The target is Gp157: MTVKNIRFINGENVIADVVEETEDTITLQDSIVAMPVSEDGVQIGFAPWAPLQDPDIDDLTVAKHHVMYITKPSPSLEEQFNKMFNRIQVQSKKIIMP

The starting nanobody, numbered sequentially like the target: EVQLVESGGGVVQPGGSLRLSCAASGFKSFFYRMYWYRQAAGIERELIASIRGRKRTEYVDSVKGRFTISRDNSENTMYLQMNSLRAEDTGLYYCAALYWGLYEPLTKYWGQGTLVTVSS

This is the structural model for those sequences.
């Protein structure tokens, strides 16, 4: 499971796929940040965290000293992320027959 | 509003080829990812191919080597070249796109599908 919630020391909360971690860095894909999208602030949408990144580049490498903590997103948030960014890394799964 | 329209589906013999198109309109920014899904009768819709940018492509094993996803330079149209078609490729093919408009959240859009039938 690679989807994480990352709090940066500048106060941003980022949801991303963590694809590599070294001693000093983490590498992210599909990083997004929460934004309010309703007039009353109840509905939350997501915006790209690095919207100026070249779309042909997958990876975004971040220095660990900017990270306050990394934790699991809620199951609901993880499901929403996975539905948004479906990625093909695995063999097709067996379909359950009734 | 953003709209995706698939075309190019039809009836083809086993071993034949088809090229599907997904035309996008109504957007003001760019697509982060575009996708092809298919749905055969009695099976859940499955992701079969994706593209990010112009050349970052991924495929499920069942179509790898036979199908090719691409986008043209105008970036308004995505394609799926399907070669060596088999009966199990029969189904309704959908395109989808993950889009971001300025001051709008990331949103996934779906087309209505185009039917591919592979029959003897």
């Amino acid at each position: 499971m690679t989807v994480k919630n990352i709090r940066f020391i500048n106060g941003e909360n980022v949801i991303a796929d963590v694809v590599e971690e070294t001693e000093d860095t983490i590498t992210l894909q599909d990083s997004i940040v929460a934004m309010p999208v309703s007039e009353d602030g109840v509905q939350i949408g997501f915006a790209p965290w690095a919207p100026l990144q070249d779309p042909d580049i997958d990876d975004l490498t971040v220095a660990k000293h900017h990270v306050m903590y990394i934790t699991k997103p809620s199951p609901s948030l993880e499901e929403q992320f996975n539905k948004m960014f479906n990625r093909i890394q695995v063999q097709s799964k067996k379909i359950i027959m009734p | 509003e953003v709209q995706l329209v698939e075309s190019g589906g039809g009836v083809v013999q086993p071993g034949g080829s088809l090229r599907l198109s997904c035309a996008a309109s109504g957007f003001k920014s760019f697509f982060y990812r575009m996708y092809w899904y298919r749905q055969a009768a009695g099976i859940e819709r499955e992701l079969i191919a994706s593209i990010r940018g112009r050349k970052r492509t991924e495929y499920v094993d069942s179509v790898k080597g036979r199908f090719t996803i691409s986008r043209d330079n105008s970036e308004n149209t995505m394609y799926l070249q399907m070669n060596s078609l088999r009966a199990e490729d029969t189904g309704l093919y959908y395109c989808a796109a993950l889009y971001w408009g300025l001051y709008e959240p990331l949103t996934k859009y779906w087309g209505q599908g185009t039917l591919v039938t592979v029959s003897s």

All structures and binding outcomes here are computer predictions, not measurements.

## Round 1: R56Y/L106W

The prediction places R56Y/L106W below the starting design, which remains the template. Binder Arg56 originally forms a salt bridge with target Asp58, while Leu106 rests against target Pro48 and Met84. Lost charge or added bulk could be responsible, but the variant has no reliable pose to inspect.

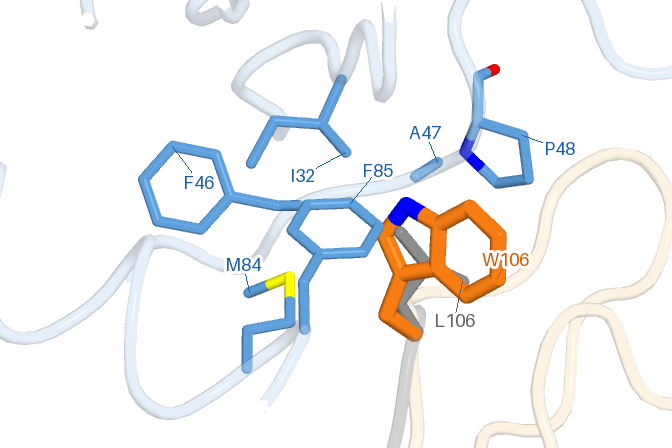
L106W, old side chain gray and new orange, with target residues including Phe46, Pro48 and Met84 in blue. In every panel, a dashed line is a polar contact in that particular model; the text counts only contacts that most of the models share.

## Round 2: G53I/E58R

G53I/E58R leaves predicted binding about the same, so the template stays. Ile53 packs against target Pro55 and hydrogen-bonds through its backbone to target Asp56, but Arg58 largely gives up the glutamate's contact with target Ile88. Binder Arg52 also loses hydrogen bonds, so gains and losses may cancel.

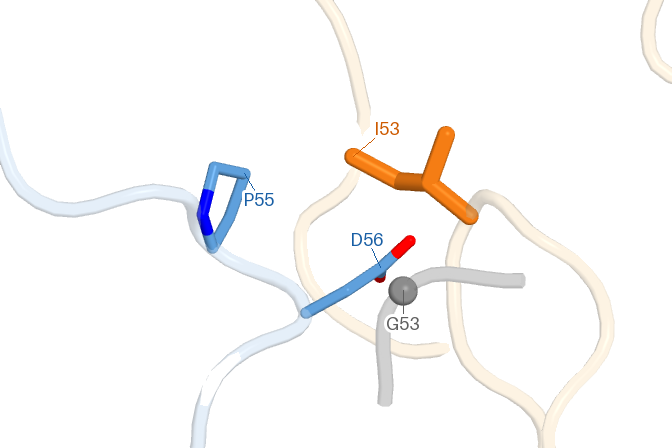
G53I beside target Pro55 and Asp56.

## Round 3: Y32L/R52G

With Y32L/R52G, the binder is predicted to bind far less tightly, and both swaps are dropped. In the template, Tyr32 lies against target Pro48, and Arg52 grips both the backbone of the target's acidic loop and its Asp58 carboxylate. Glycine cannot supply that grip, a plausible cause, although the variant cannot be placed with confidence.

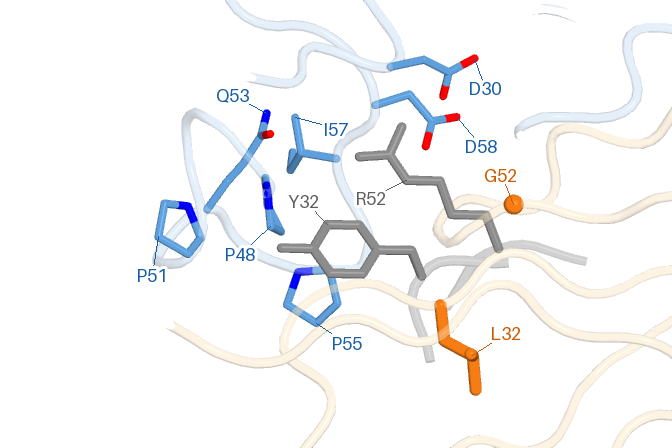
R52G and Y32L with target Asp30, Pro48, Pro55 and Asp58.

## Round 4: K55G/W100S

Modelling puts K55G/W100S level with the template, which is kept. Gly55 gives up the lysine's contact with target Asp56, and Ser100 keeps target Pro48 but loses Pro51. The pose shifts, bringing binder Phe30 onto target Pro55 and binder Leu106 onto target Phe85, perhaps in compensation.

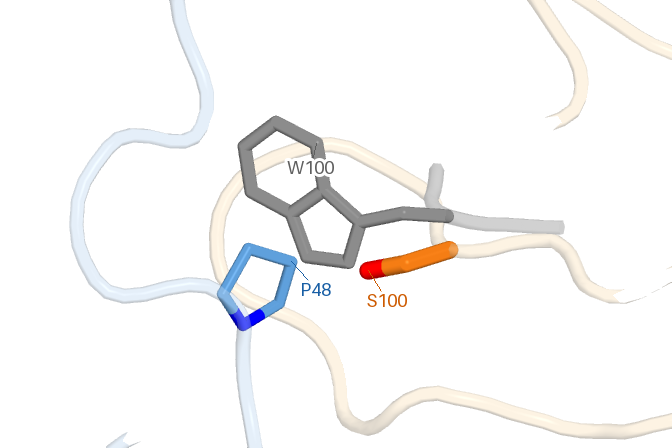
W100S near target Pro48, with the old binder laid onto the new pose.

## Round 5: R54S/W100S

R54S/W100S renders the binder neither more nor less potent in the prediction, and is not adopted. Ser54 replaces a salt bridge to target Asp56 with a hydrogen bond. Ser100 again lets go of target Pro51, which binder Leu102 picks up. Neither large side chain seems essential.

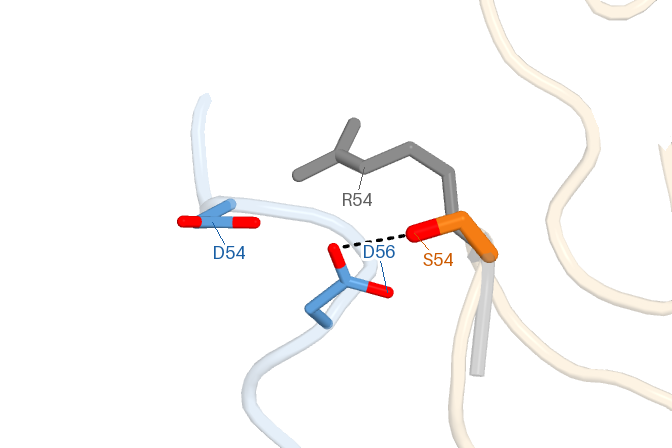
R54S beside target Asp54 and Asp56.

## Round 6: R54S/K108F

With R54S/K108F, the binder is expected to hold about as tightly, leaving the template unchanged. Ser54 again hydrogen-bonds to target Asp56. Phe108 loses the lysine's hydrogen bonds to the target's Lys83 backbone and Asn86, and only grazes the surface. New packing of binder Leu106 against target Phe46 and Ala47 may offset this.

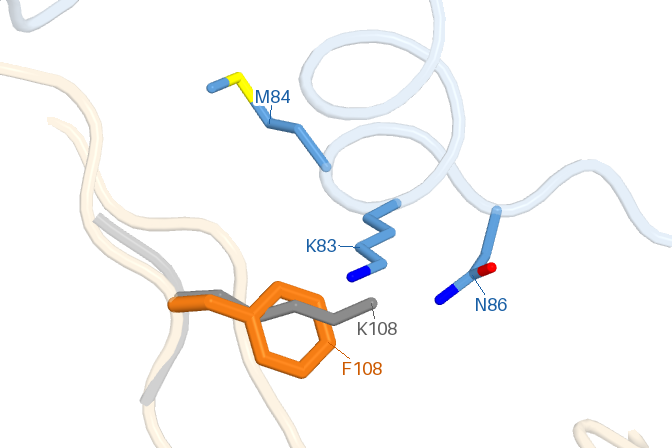
K108F with target Lys83, Met84 and Asn86.

## Round 7: R33Y/G53A

The prediction ranks R33Y/G53A above the starting design, making it the new template. Binder Arg33 pairs with target Asp30, but close to the like charge of target Arg87. Tyr33 keeps a hydrogen bond to that aspartate, removes the likely repulsion and packs against target Phe85, while binder Arg52 takes over the salt bridge. Ala53 adds packing against target Asp56 and Asp58. Either swap, or both, could supply the gain.

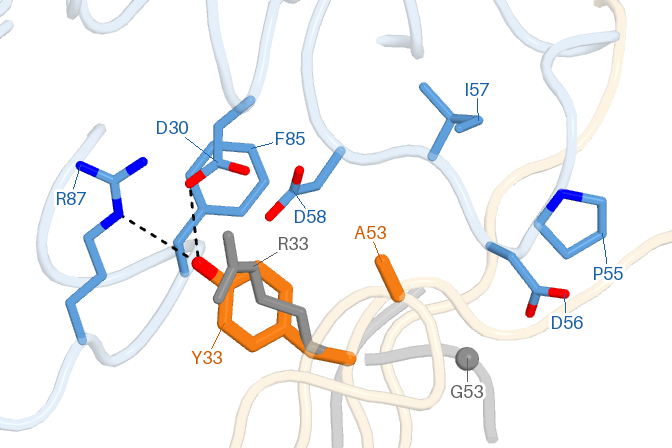
R33Y and G53A with target Asp30, Asp56, Asp58, Phe85 and Arg87.

## Round 8: F30R/R56S

F30R/R56S weakens predicted binding and is set aside. Arg30 stays on target Pro55 and adds a salt bridge to target Asp56, whereas Ser56 offers target Asp58 only a hydrogen bond in place of arginine's packing and charge. That loss may outweigh the new ion pair.

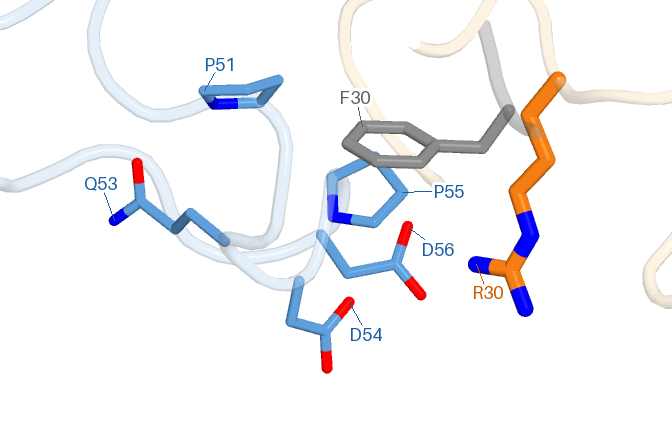
F30R near target Pro55 and Asp56.

## Round 9: F30L/R56W

With F30L/R56W, the modelled binder holds less tightly, so the template stands. Leu30 scarcely reaches target Pro55, where the phenylalanine ring sits. Trp56 lies against target Asp58 but cannot pair with its charge, and binder Arg52 loses its bridge to target Asp30. Any of these losses could contribute.

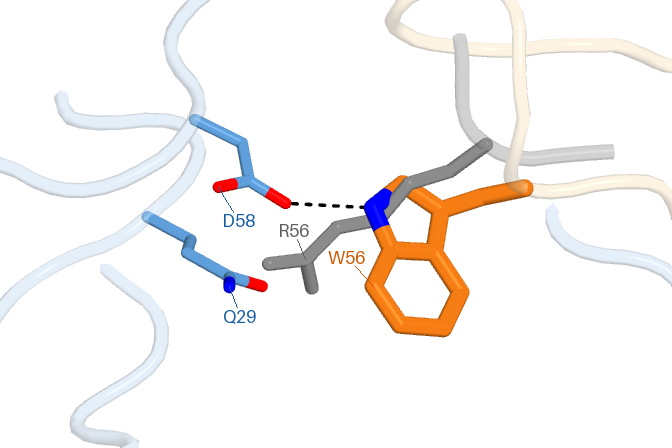
R56W beside target Gln29 and Asp58.

## Round 10: R56H/K108F

Computation places R56H/K108F far below the template. His56 reduces the salt bridge with target Asp58 to a hydrogen bond, and binder Arg52 loses its own bridge there too. Phe108 touches target Asn86 without the lysine's hydrogen bond. Since K108F is tolerated in round 6, the aspartate's lost partners are the likelier cause, though the background differs.

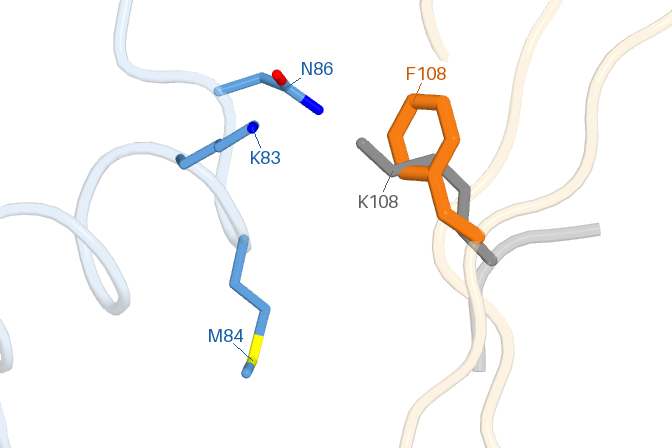
K108F near target Lys83, Met84 and Asn86.

## Round 11: R52Y/Y103W

R52Y/Y103W renders the binder far less potent in the prediction and is discarded. The template's Arg52 hydrogen-bonds to target Gln29 and bridges target Asp30 and Asp58, whereas its Tyr103 has no consistent contact. No trustworthy pose emerges, but suspicion falls on removing a positive charge from between the aspartates.

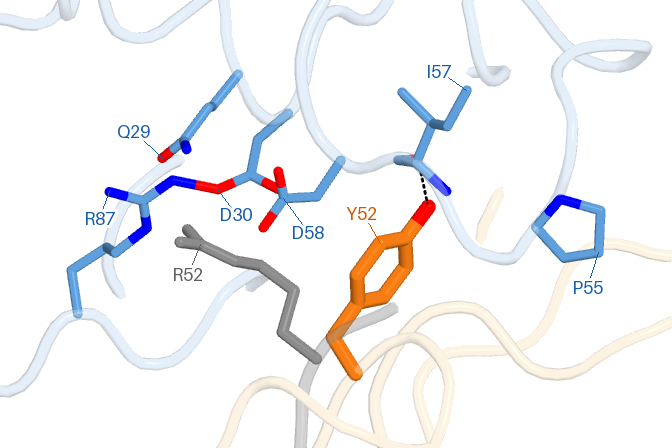
R52Y with target Gln29, Asp30, Asp58 and Arg87.

## Round 12: R54S/W100S

With R54S/W100S, the binder is now predicted to bind more tightly, and this becomes the template, retaining R33Y/G53A. Here Arg54 merely leans on target Pro55. Ser54 makes a main-chain hydrogen bond with that proline, packs against target Asp56 and hydrogen-bonds to target Asp58.

Ser100 keeps only target Pro48 from tryptophan's broad footprint, but binder Ala53, Tyr103 and Leu106 settle onto target Pro55, Pro51 and Phe85, respectively. The same pair is neutral in round 5, so its benefit depends on R33Y/G53A, perhaps because smaller side chains let the altered loops seat better.

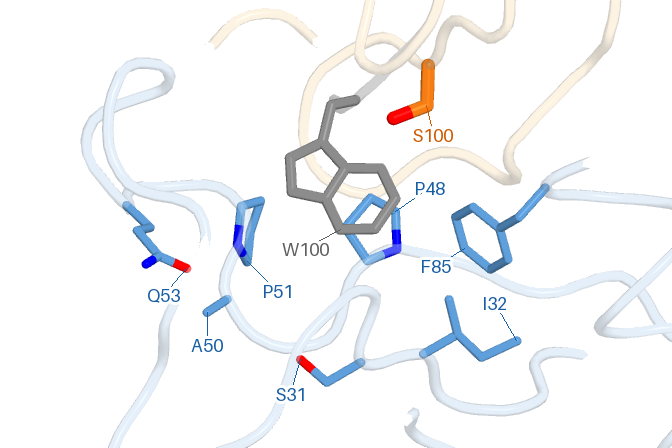
W100S with target Pro48, Ala50, Pro51, Gln53 and Phe85.

## Round 13: F30M/R52D

Modelling ranks F30M/R52D far below the new template and yields no dependable pose. Met30 removes the ring that rests on target Pro55. Asp52 reverses the charge that pairs with target Asp58, so repulsion is a likely contributor.

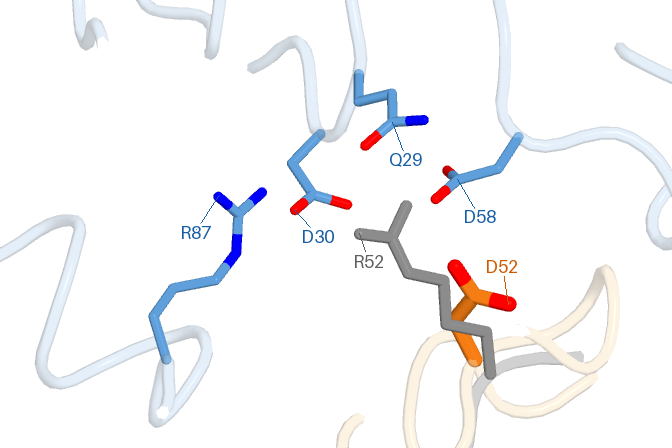
R52D near target Gln29, Asp30, Asp58 and Arg87.

## Round 14: Y33E/L106F

Y33E/L106F makes predicted binding much weaker and is not kept. Glu33 loses tyrosine's hydrogen bonds to target Asp30 and Arg87 and hardly reaches target Phe85. Phe106 retains leucine's contacts and adds target Ile32 and Ala47. This points toward the glutamate, an acid introduced near an acid, though the larger Phe106 cannot be cleared.

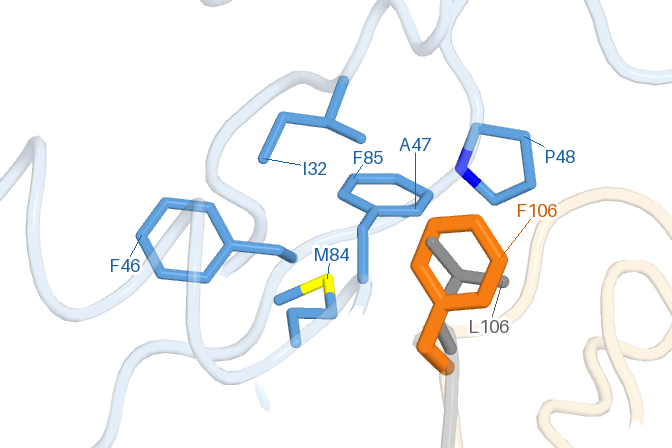
L106F among target Ile32, Phe46, Ala47, Pro48, Met84 and Phe85.

## Round 15: Y32F/R52E

With Y32F/R52E, the binder is expected to bind far less tightly, and the template stays. Phe32 preserves the contact with target Pro48. Glu52, however, puts a negative charge near target Asp30 and Asp58, which probably explains much of the drop.

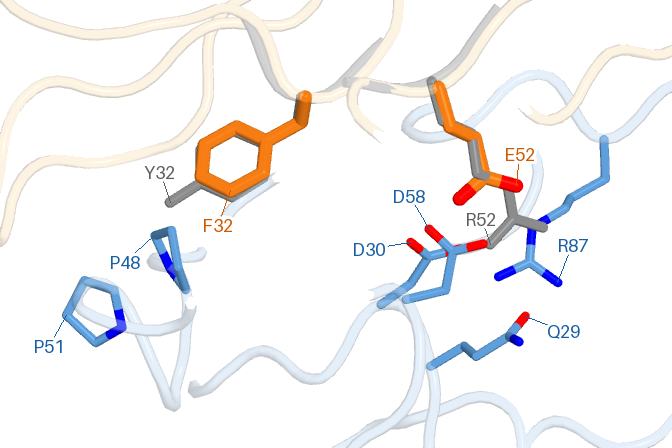
R52E and Y32F with target Gln29, Asp30, Pro48 and Asp58.

## Round 16: E58I/L98E

The prediction puts E58I/L98E far below the template. Ile58 still lies against target Ile88, exchanging a hydrogen bond to that residue's backbone for one from its own backbone to target Asn86. Glu98 keeps target Met84 but loses Phe85. Pressing a carboxylate against this nonpolar patch is probably costly.

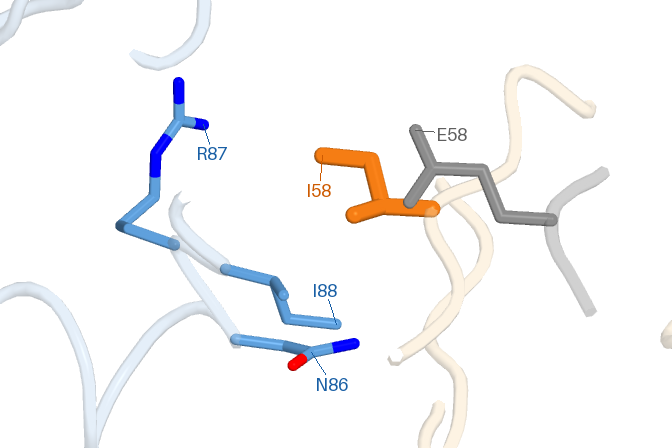
E58I beside target Asn86, Arg87 and Ile88.

## Round 17: S54R/P105S

S54R/P105S lowers predicted potency, so neither swap is kept. Arg54 gains a salt bridge to target Asp56 but forfeits serine's hydrogen bonds to target Pro55 and Asp58, and binder Arg52 loses its bridge to the latter. Ser105 keeps target Met35 while trading Val37 for Gly45. Either position could account for the decline.

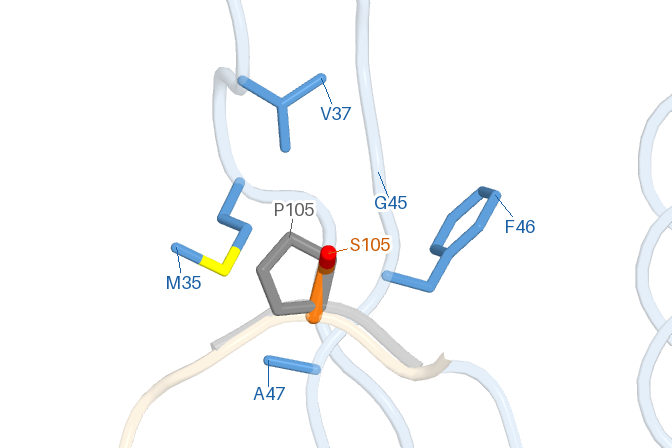
P105S near target Met35, Val37 and Gly45.

## What the target wants

The best design comes from round 12, carries R33Y/G53A/R54S/W100S, and is predicted to bind far better than the start, with moderate confidence in its interface: EVQLVESGGGVVQPGGSLRLSCAASGFKSFFYYMYWYRQAAGIERELIASIRASKRTEYVDSVKGRFTISRDNSENTMYLQMNSLRAEDTGLYYCAALYSGLYEPLTKYWGQGTLVTVSS

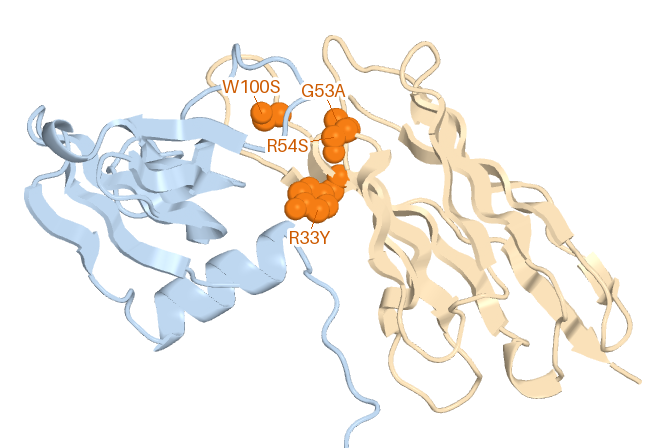
The final complex, target pale blue and binder pale orange, with side chains that differ from the start as orange spheres.

The predictions favor positive charge facing target Asp30 and Asp58. Every variant replacing binder Arg52 fares far worse. Every variant replacing binder Arg56 also falls back, although that residue has no steady contact in the final model. Since all swaps come in pairs, these assignments remain inferences.

More positive charge is not always better. Near target Arg87, the favored residue at binder position 33 is tyrosine, which combines hydrogen bonding with aromatic packing. Small residues, Ala53 and Ser54, suit the close approach to the target's loop from Pro55 to Asp58, with Ser54 and Ser100 paying off together once Tyr33 and Ala53 are present.

On the nonpolar surface, the favored design keeps binder Leu98 and Leu106 against target Met84 and Phe85, with the backbone of Leu106 bonded to target Phe46. Binder Pro105 covers target Met35 and Val37, and the rings of binder Phe30, Tyr32 and Tyr103 meet target prolines. Binder Tyr35, Tyr37, Glu58 and Lys108 add hydrogen bonds along the target's stretch from Lys83 to Ile88.

Above all, the predictions argue against giving up binder Arg52 and against placing acids at binder positions 33, 52 or 98.